Biochemist: The target is Arabidopsis thaliana mitochondrial Rho GTPase 3 (MIRO3): RKVVQCFVFGPKNAGKSALLNQFIGRSYDDDSNNNNGSTDEHYAVNMVKEPGVISDTDKTLVLKEVRIKDDGFMLSKEALAACDVAIFIYDSSDEYSWNRAVDMLAEVATIAKDSGYVFPCLMVAAKTDLDPFPVAIQESTRVTQDIGIDAPIPISSKLGDVSNLFRKILTAAEN

The starting nanobody, numbered sequentially, is: QLQLQESGPGLVKPSETLSLTCTVSGGSISSGSYYWGWIRQPPGKGLEWIGHIWSYGRTYYNPSLKSRVTISVDTSKNQFSLKLSSVTAADTAVYYCAREGIFGDYFDYRGQGTLVTVSS

Predicted complex (target, then binder):
Amino acid sequence: RKVVQCFVFGPKNAGKSALLNQFIGRSYDDDSNNNNGSTDEHYAVNMVKEPGVISDTDKTLVLKEVRIKDDGFMLSKEALAACDVAIFIYDSSDEYSWNRAVDMLAEVATIAKDSGYVFPCLMVAAKTDLDPFPVAIQESTRVTQDIGIDAPIPISSKLGDVSNLFRKILTAAEN
Amino acid sequence: QLQLQESGPGLVKPSETLSLTCTVSGGSISSGSYYWGWIRQPPGKGLEWIGHIWSYGRTYYNPSLKSRVTISVDTSKNQFSLKLSSVTAADTAVYYCAREGIFGDYFDYRGQGTLVTVSS
């Protein structure tokens, strides 16, 4: 059964940890909680089924929150070798958050191109239950079209919004 | 080893422009993985973020200072700079230049700091 590695980028307070917590909450119907406690990285593992598909195969999705360690660690080409899909989360109510996510996407794309890696990139608009920053829709439409990626995927704290993201990640990884 | 060094006048008259330069040695300012920024500490107070610049030009400024701040980069000299216009005594502080990774949320290198006094 295939494991999909999804790297999660985004500025502080954009919703990365909340997304991973929601993903783990859906993965544990029992009381067990595995904490790797010894790493600076957060990750979450769960199985994801596609709605309306009769399949014996569930996909294992790993969400890995990318953080920079204290001593100036750079995102390296070696770290990206494991990436199947990259997502870039921003707070839809905060233009600073959006601009930071765009910067991260551009740098990851540069490193990937220089290394010969090809993986899909998705933008994720978090906190869509809040008012978007001025020009948010215009800016996100312009930038995603210029880069050649899909419009940002909205998420909020509602369950349905989060499930749609996981399915889109798996669909992107298949190609 | 990466080093950041502030330079500029230590005394600035009120209403004039404070201008500082940070020289980067032991590493390149041109990397897209980093922001290059300025922070300051007024006497007896905590650190205040002024702003930072991505080497490809995007700038981010503290909203409380935005109208008076310009940060720029000169890749040919491996330097970046701060200009703060219309200074007052409230702008007296130790000024630090710093590097911040774009994937992280903290400064990994900082200069030794330079005191700038705004006084007649």

All structures and binding outcomes here are computed predictions, not measurements.

What do S33K, W54A, Y60S and F103T do together?

Structural biologist: Predicted affinity decreases sharply. In the parent sequence, our best so far, binder Phe103 in CDR3 sits among the target's hydrophobic Phe9, Ile68, Leu75, Met104 and Val108. In CDR2, Trp54 and Tyr60 lie against a target helix, while CDR1's Ser33 hydrogen-bonds to target Glu107. The mutant cannot be placed reliably. Losing three aromatic rings probably matters, but no substitution is isolated.

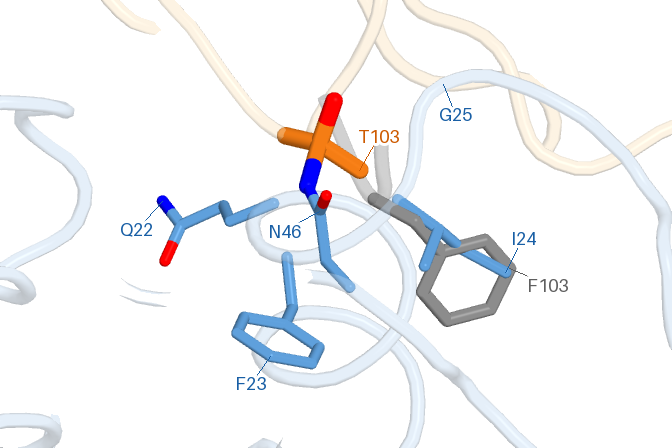
F103T, with the parent overlaid on the new pose, old side chain gray, new orange, and target Gln22, Phe23, Ile24 and Asn46 blue. In every panel, a dashed line is a polar contact in that particular model; the discussion ignores those that don't recur across predictions.

Biochemist: What about G32K, W54Y, Y56R, G101Y and Y106K?

Structural biologist: This mutant ranks far worse, and its position is uncertain. Previously, binder Trp54 rested on target Asp103, and binder Tyr106 on target Ile68 and Lys69. Three added positive charges may suit this lysine- and arginine-bearing site poorly, though altered bulk could also contribute.

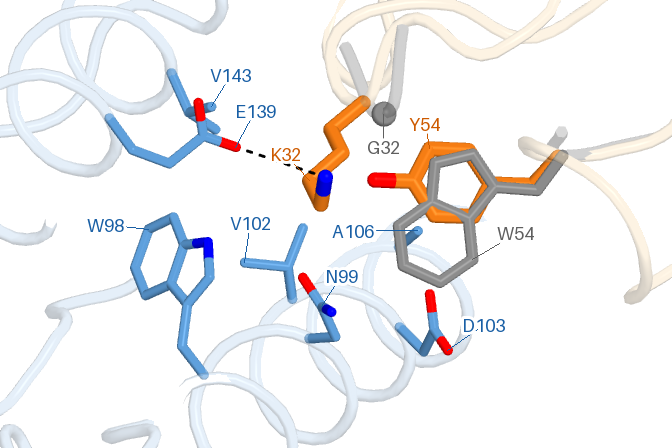
G32K and W54Y, with the parent overlaid on the new pose, near target Trp98, Asn99, Val102 and Asp103.

Biochemist: And S55Y, Y56S and G101T?

Structural biologist: Predicted affinity decreases slightly. Neither new CDR2 residue makes a lasting contact. Thr101 in CDR3 gains packing against target Ile68, but binder Arg58 stops packing against target Asn99 and Asp103, which may outweigh that gain.

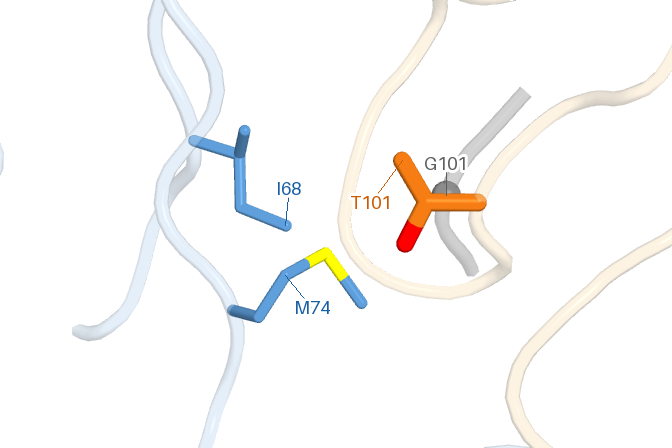
G101T beside target Ile68 and Met74.

Biochemist: Suppose those three come with G104D and D105E?

Structural biologist: That ranks better, so all five enter the parent sequence. Binder position 104 trades a backbone hydrogen bond to target Arg100 for packing and a hydrogen bond with target Ile68. Binder Asp105 touched only target Lys12; glutamate, one carbon longer, also reaches Pro11, bonds to Lys12's backbone and forms a salt bridge with Arg100. Comparison with the previous mutant credits this CDR3 pair jointly.

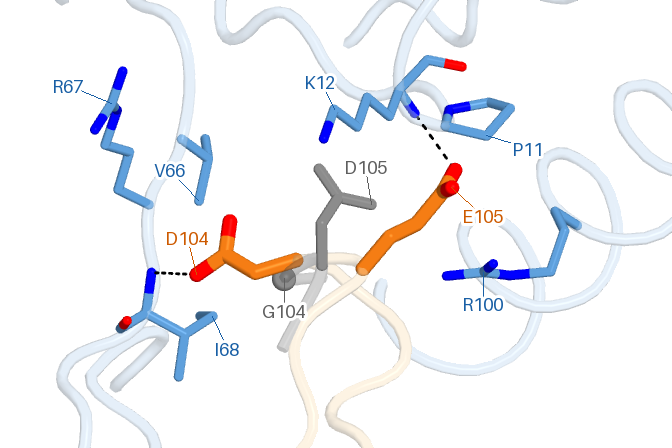
D105E and G104D among target Pro11, Lys12, Ile68 and Arg100.

Biochemist: How do E105Y and Y109S fare?

Structural biologist: There is a large decrease in predicted affinity. Binder Tyr105 lies against target Lys12, Tyr96 and Arg100, but its neutral ring loses the salt bridge and backbone bond. Binder Tyr35 also loses its hydrogen bond to Arg100. Since binder Tyr109 only grazed the target, position 105 is the likelier cause.

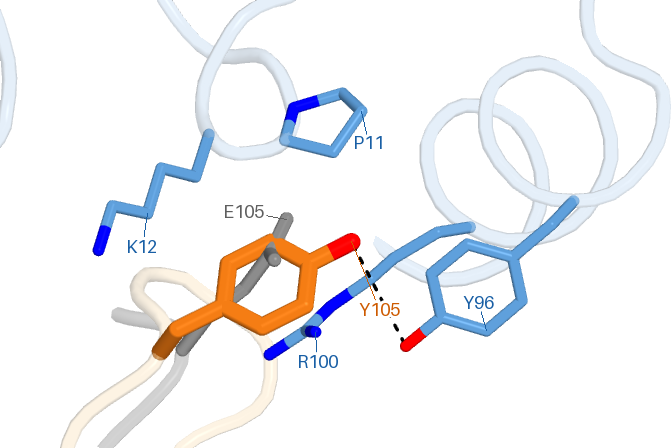
E105Y with target Pro11, Lys12, Tyr96 and Arg100.

Biochemist: What happens with G37S, S67N and E105D?

Structural biologist: The ranking is essentially unchanged, and the parent stays. Binder Ser37 in CDR1 and Asn67 in the framework do not engage the target. The shorter Asp105 keeps the bridge to target Arg100 but loses its packing. New contacts elsewhere, including binder Trp49 and His52 against target Tyr96, may compensate.

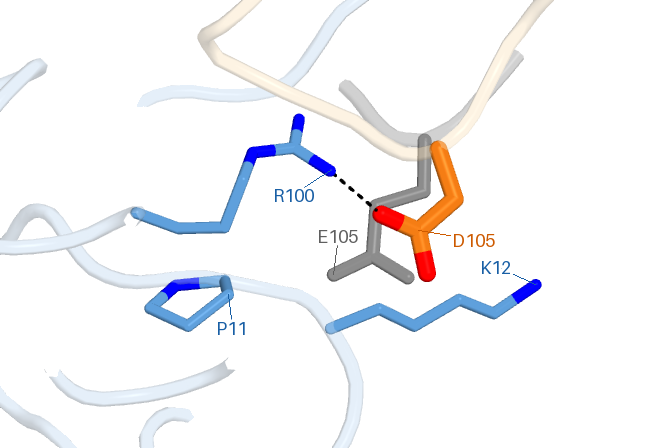
E105D near target Pro11, Lys12 and Arg100.

Biochemist: And I102D alone?

Structural biologist: Predicted affinity decreases steeply, leaving no dependable pose. Binder Ile102 leaned on target Glu107 and bonded through its backbone to target Arg100. Aspartate removes hydrophobic surface and would put negative charge near the target's Asp103 and Glu107, where repulsion is plausible.

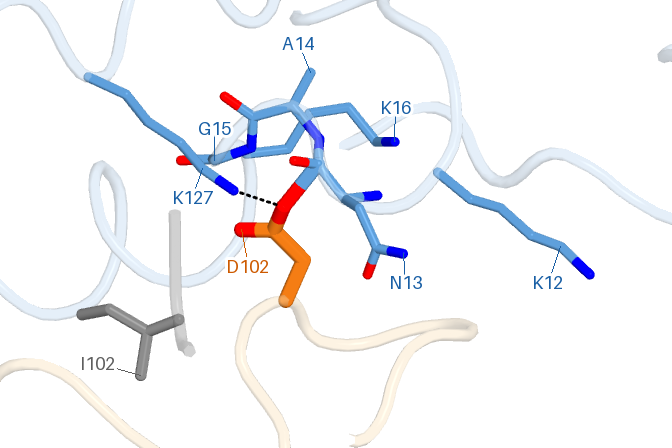
I102D, with the parent overlaid on the new pose, near target Lys12, Asn13, Lys16 and Lys127.

Biochemist: What comes of S67N, T101R and I102M?

Structural biologist: Predicted affinity increases greatly, making this the parent sequence. Binder Met102 keeps isoleucine's contacts and adds target Asp103 and Met104, suggesting that its longer, flexible chain fits the helix better. Binder Arg101 bonds through its backbone to target Arg100, which threonine only brushed, while Asn67 stays out of contact. The gain belongs to the combination, and comes although binder Glu105 loses its salt bridge.

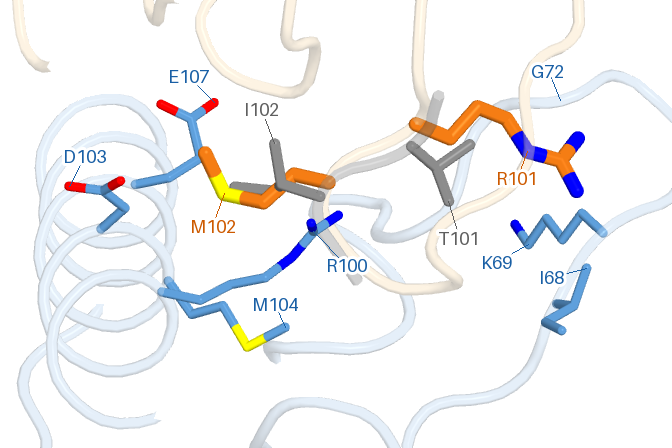
I102M and T101R among target Ile68, Arg100, Asp103, Met104 and Glu107.

Biochemist: How about G37S, M102I and E105D?

Structural biologist: It ranks worse. Binder Ile102 lacks methionine's contact with target Glu107. Binder Asp105 bridges to target Arg100 but loses Pro11 and the bond to Lys12's backbone. G37S and E105D were tolerated in an earlier combination, so I suspect the loss of methionine.

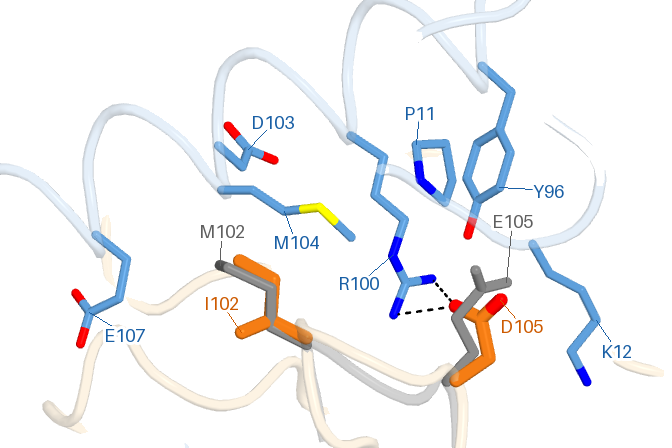
M102I and E105D with target Pro11, Lys12, Arg100, Met104 and Glu107.

Biochemist: What does Y106E do?

Structural biologist: Predicted affinity holds about level, so the parent stays. Binder Tyr106 has no persistent contact in this background, whereas glutamate pairs with target Lys12. Exposed salt bridges often yield little, and binder Trp54 also loses its contact with target Ala106.

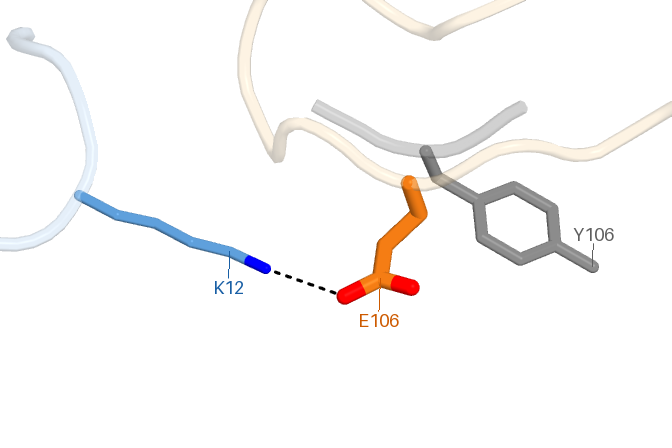
Y106E beside target Lys12.

Biochemist: And Y106E together with Y34F and G37S?

Structural biologist: This ranks slightly better, and all three join the parent sequence. Binder Glu106 again pairs with target Lys12, and binder Ser37 makes no contact. In CDR1, Phe34 settles against target Met74, which the parent's tyrosine did not steadily touch. Removing the hydroxyl may suit that nonpolar neighbor, though Y34F is not isolated.

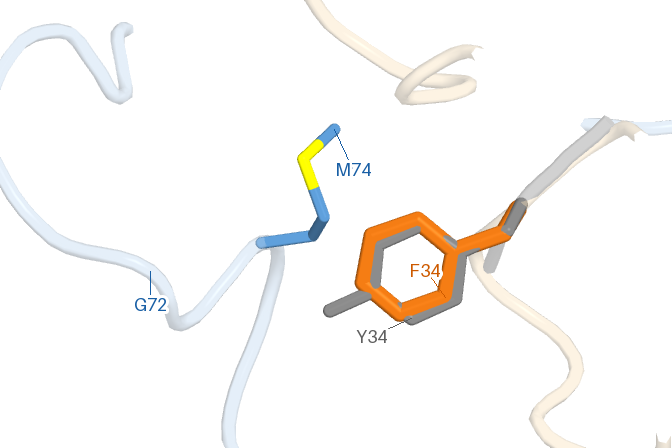
Y34F near target Gly72 and Met74.

Biochemist: What follows from F34Y, D104E and Y109S?

Structural biologist: The ranking hardly moves, and nothing is kept. Binder Tyr34 lets go of target Met74, Glu104 skims the surface as aspartate did, and position 109 remains uninvolved. Binder Glu106 loses its salt bridge, while binder His52 gains target Tyr96. The contacts do not clearly explain the tie.

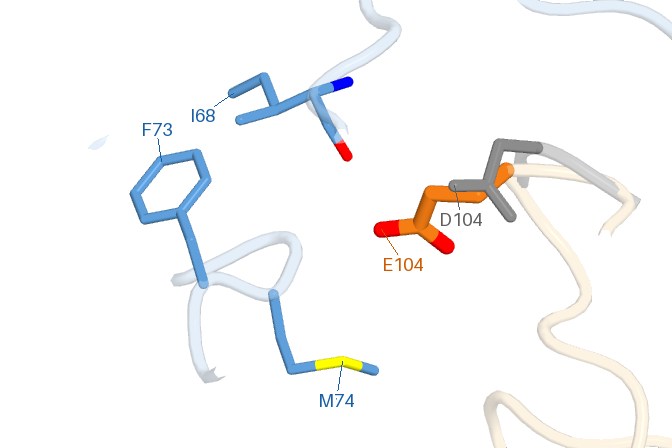
D104E with target Ile68, Phe73 and Met74.

Biochemist: And just D104E and Y109S?

Structural biologist: Predicted affinity is about the same, so the parent stands. Binder Glu104 gains a backbone hydrogen bond to target Lys12 as binder Glu106 loses its bridge there, perhaps an even trade. Tolerance of Y109S here also points toward E105Y in the earlier drop.

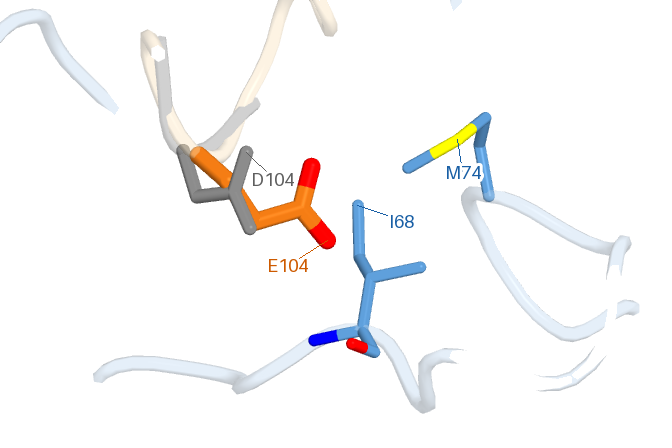
D104E near target Ile68 and Met74.

Biochemist: What is the effect of F103N?

Structural biologist: Predicted affinity decreases. Binder Phe103 nestled against target Phe9, Met74, Leu75, Met104, Glu107 and Val108. Asparagine reaches only Ile68 and Met74, bonding to the latter's backbone, and binder Ser33 loses its bonds to Glu107. A small polar amide apparently cannot replace the ring in this hydrophobic pocket.

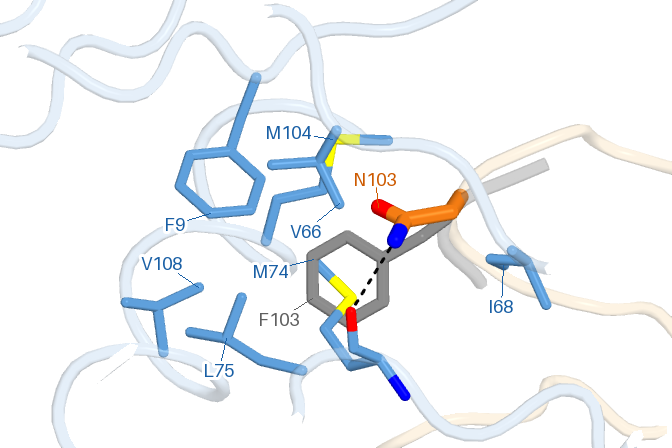
F103N among target Phe9, Ile68, Met74, Leu75, Met104 and Val108.

Biochemist: Which design ranks best overall?

Structural biologist: The one carrying Y34F, G37S, S55Y, Y56S, S67N, G101R, I102M, G104D, D105E and Y106E. Its predicted affinity is far above the start's, and its sequence is: QLQLQESGPGLVKPSETLSLTCTVSGGSISSGSFYWSWIRQPPGKGLEWIGHIWYSGRTYYNPSLKNRVTISVDTSKNQFSLKLSSVTAADTAVYYCARERMFDEEFDYRGQGTLVTVSS

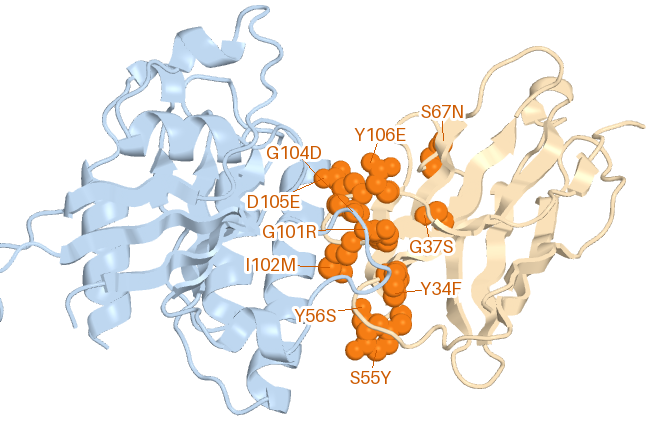
The final complex, target pale blue and binder pale orange, with side chains that differ from the start as orange spheres.

Biochemist: So what does this target want from a binder?

Structural biologist: The predictions favor a CDR3 with a hydrophobic center followed by acidic residues. Binder Phe103 fills the pocket around target Phe9, Leu75 and Val108, while binder Met102, accompanied by Arg101, lies along the helix. Binder position 105 suits an acid facing target Lys12 and Arg100, with glutamate reaching further, though aspartate can be tolerated. Position 104 accepts either acid, and Glu106 alone adds little.

The best model also retains binder Ser33, Tyr35, Trp54, Arg58 and Tyr60 along the target helix from Glu95 to Glu107, although none is tested singly. The predictions argue against aspartate at 102, a small polar residue at 103 and probably tyrosine at 105. They also disfavor the combinations that strip several interface aromatics or add several positive charges.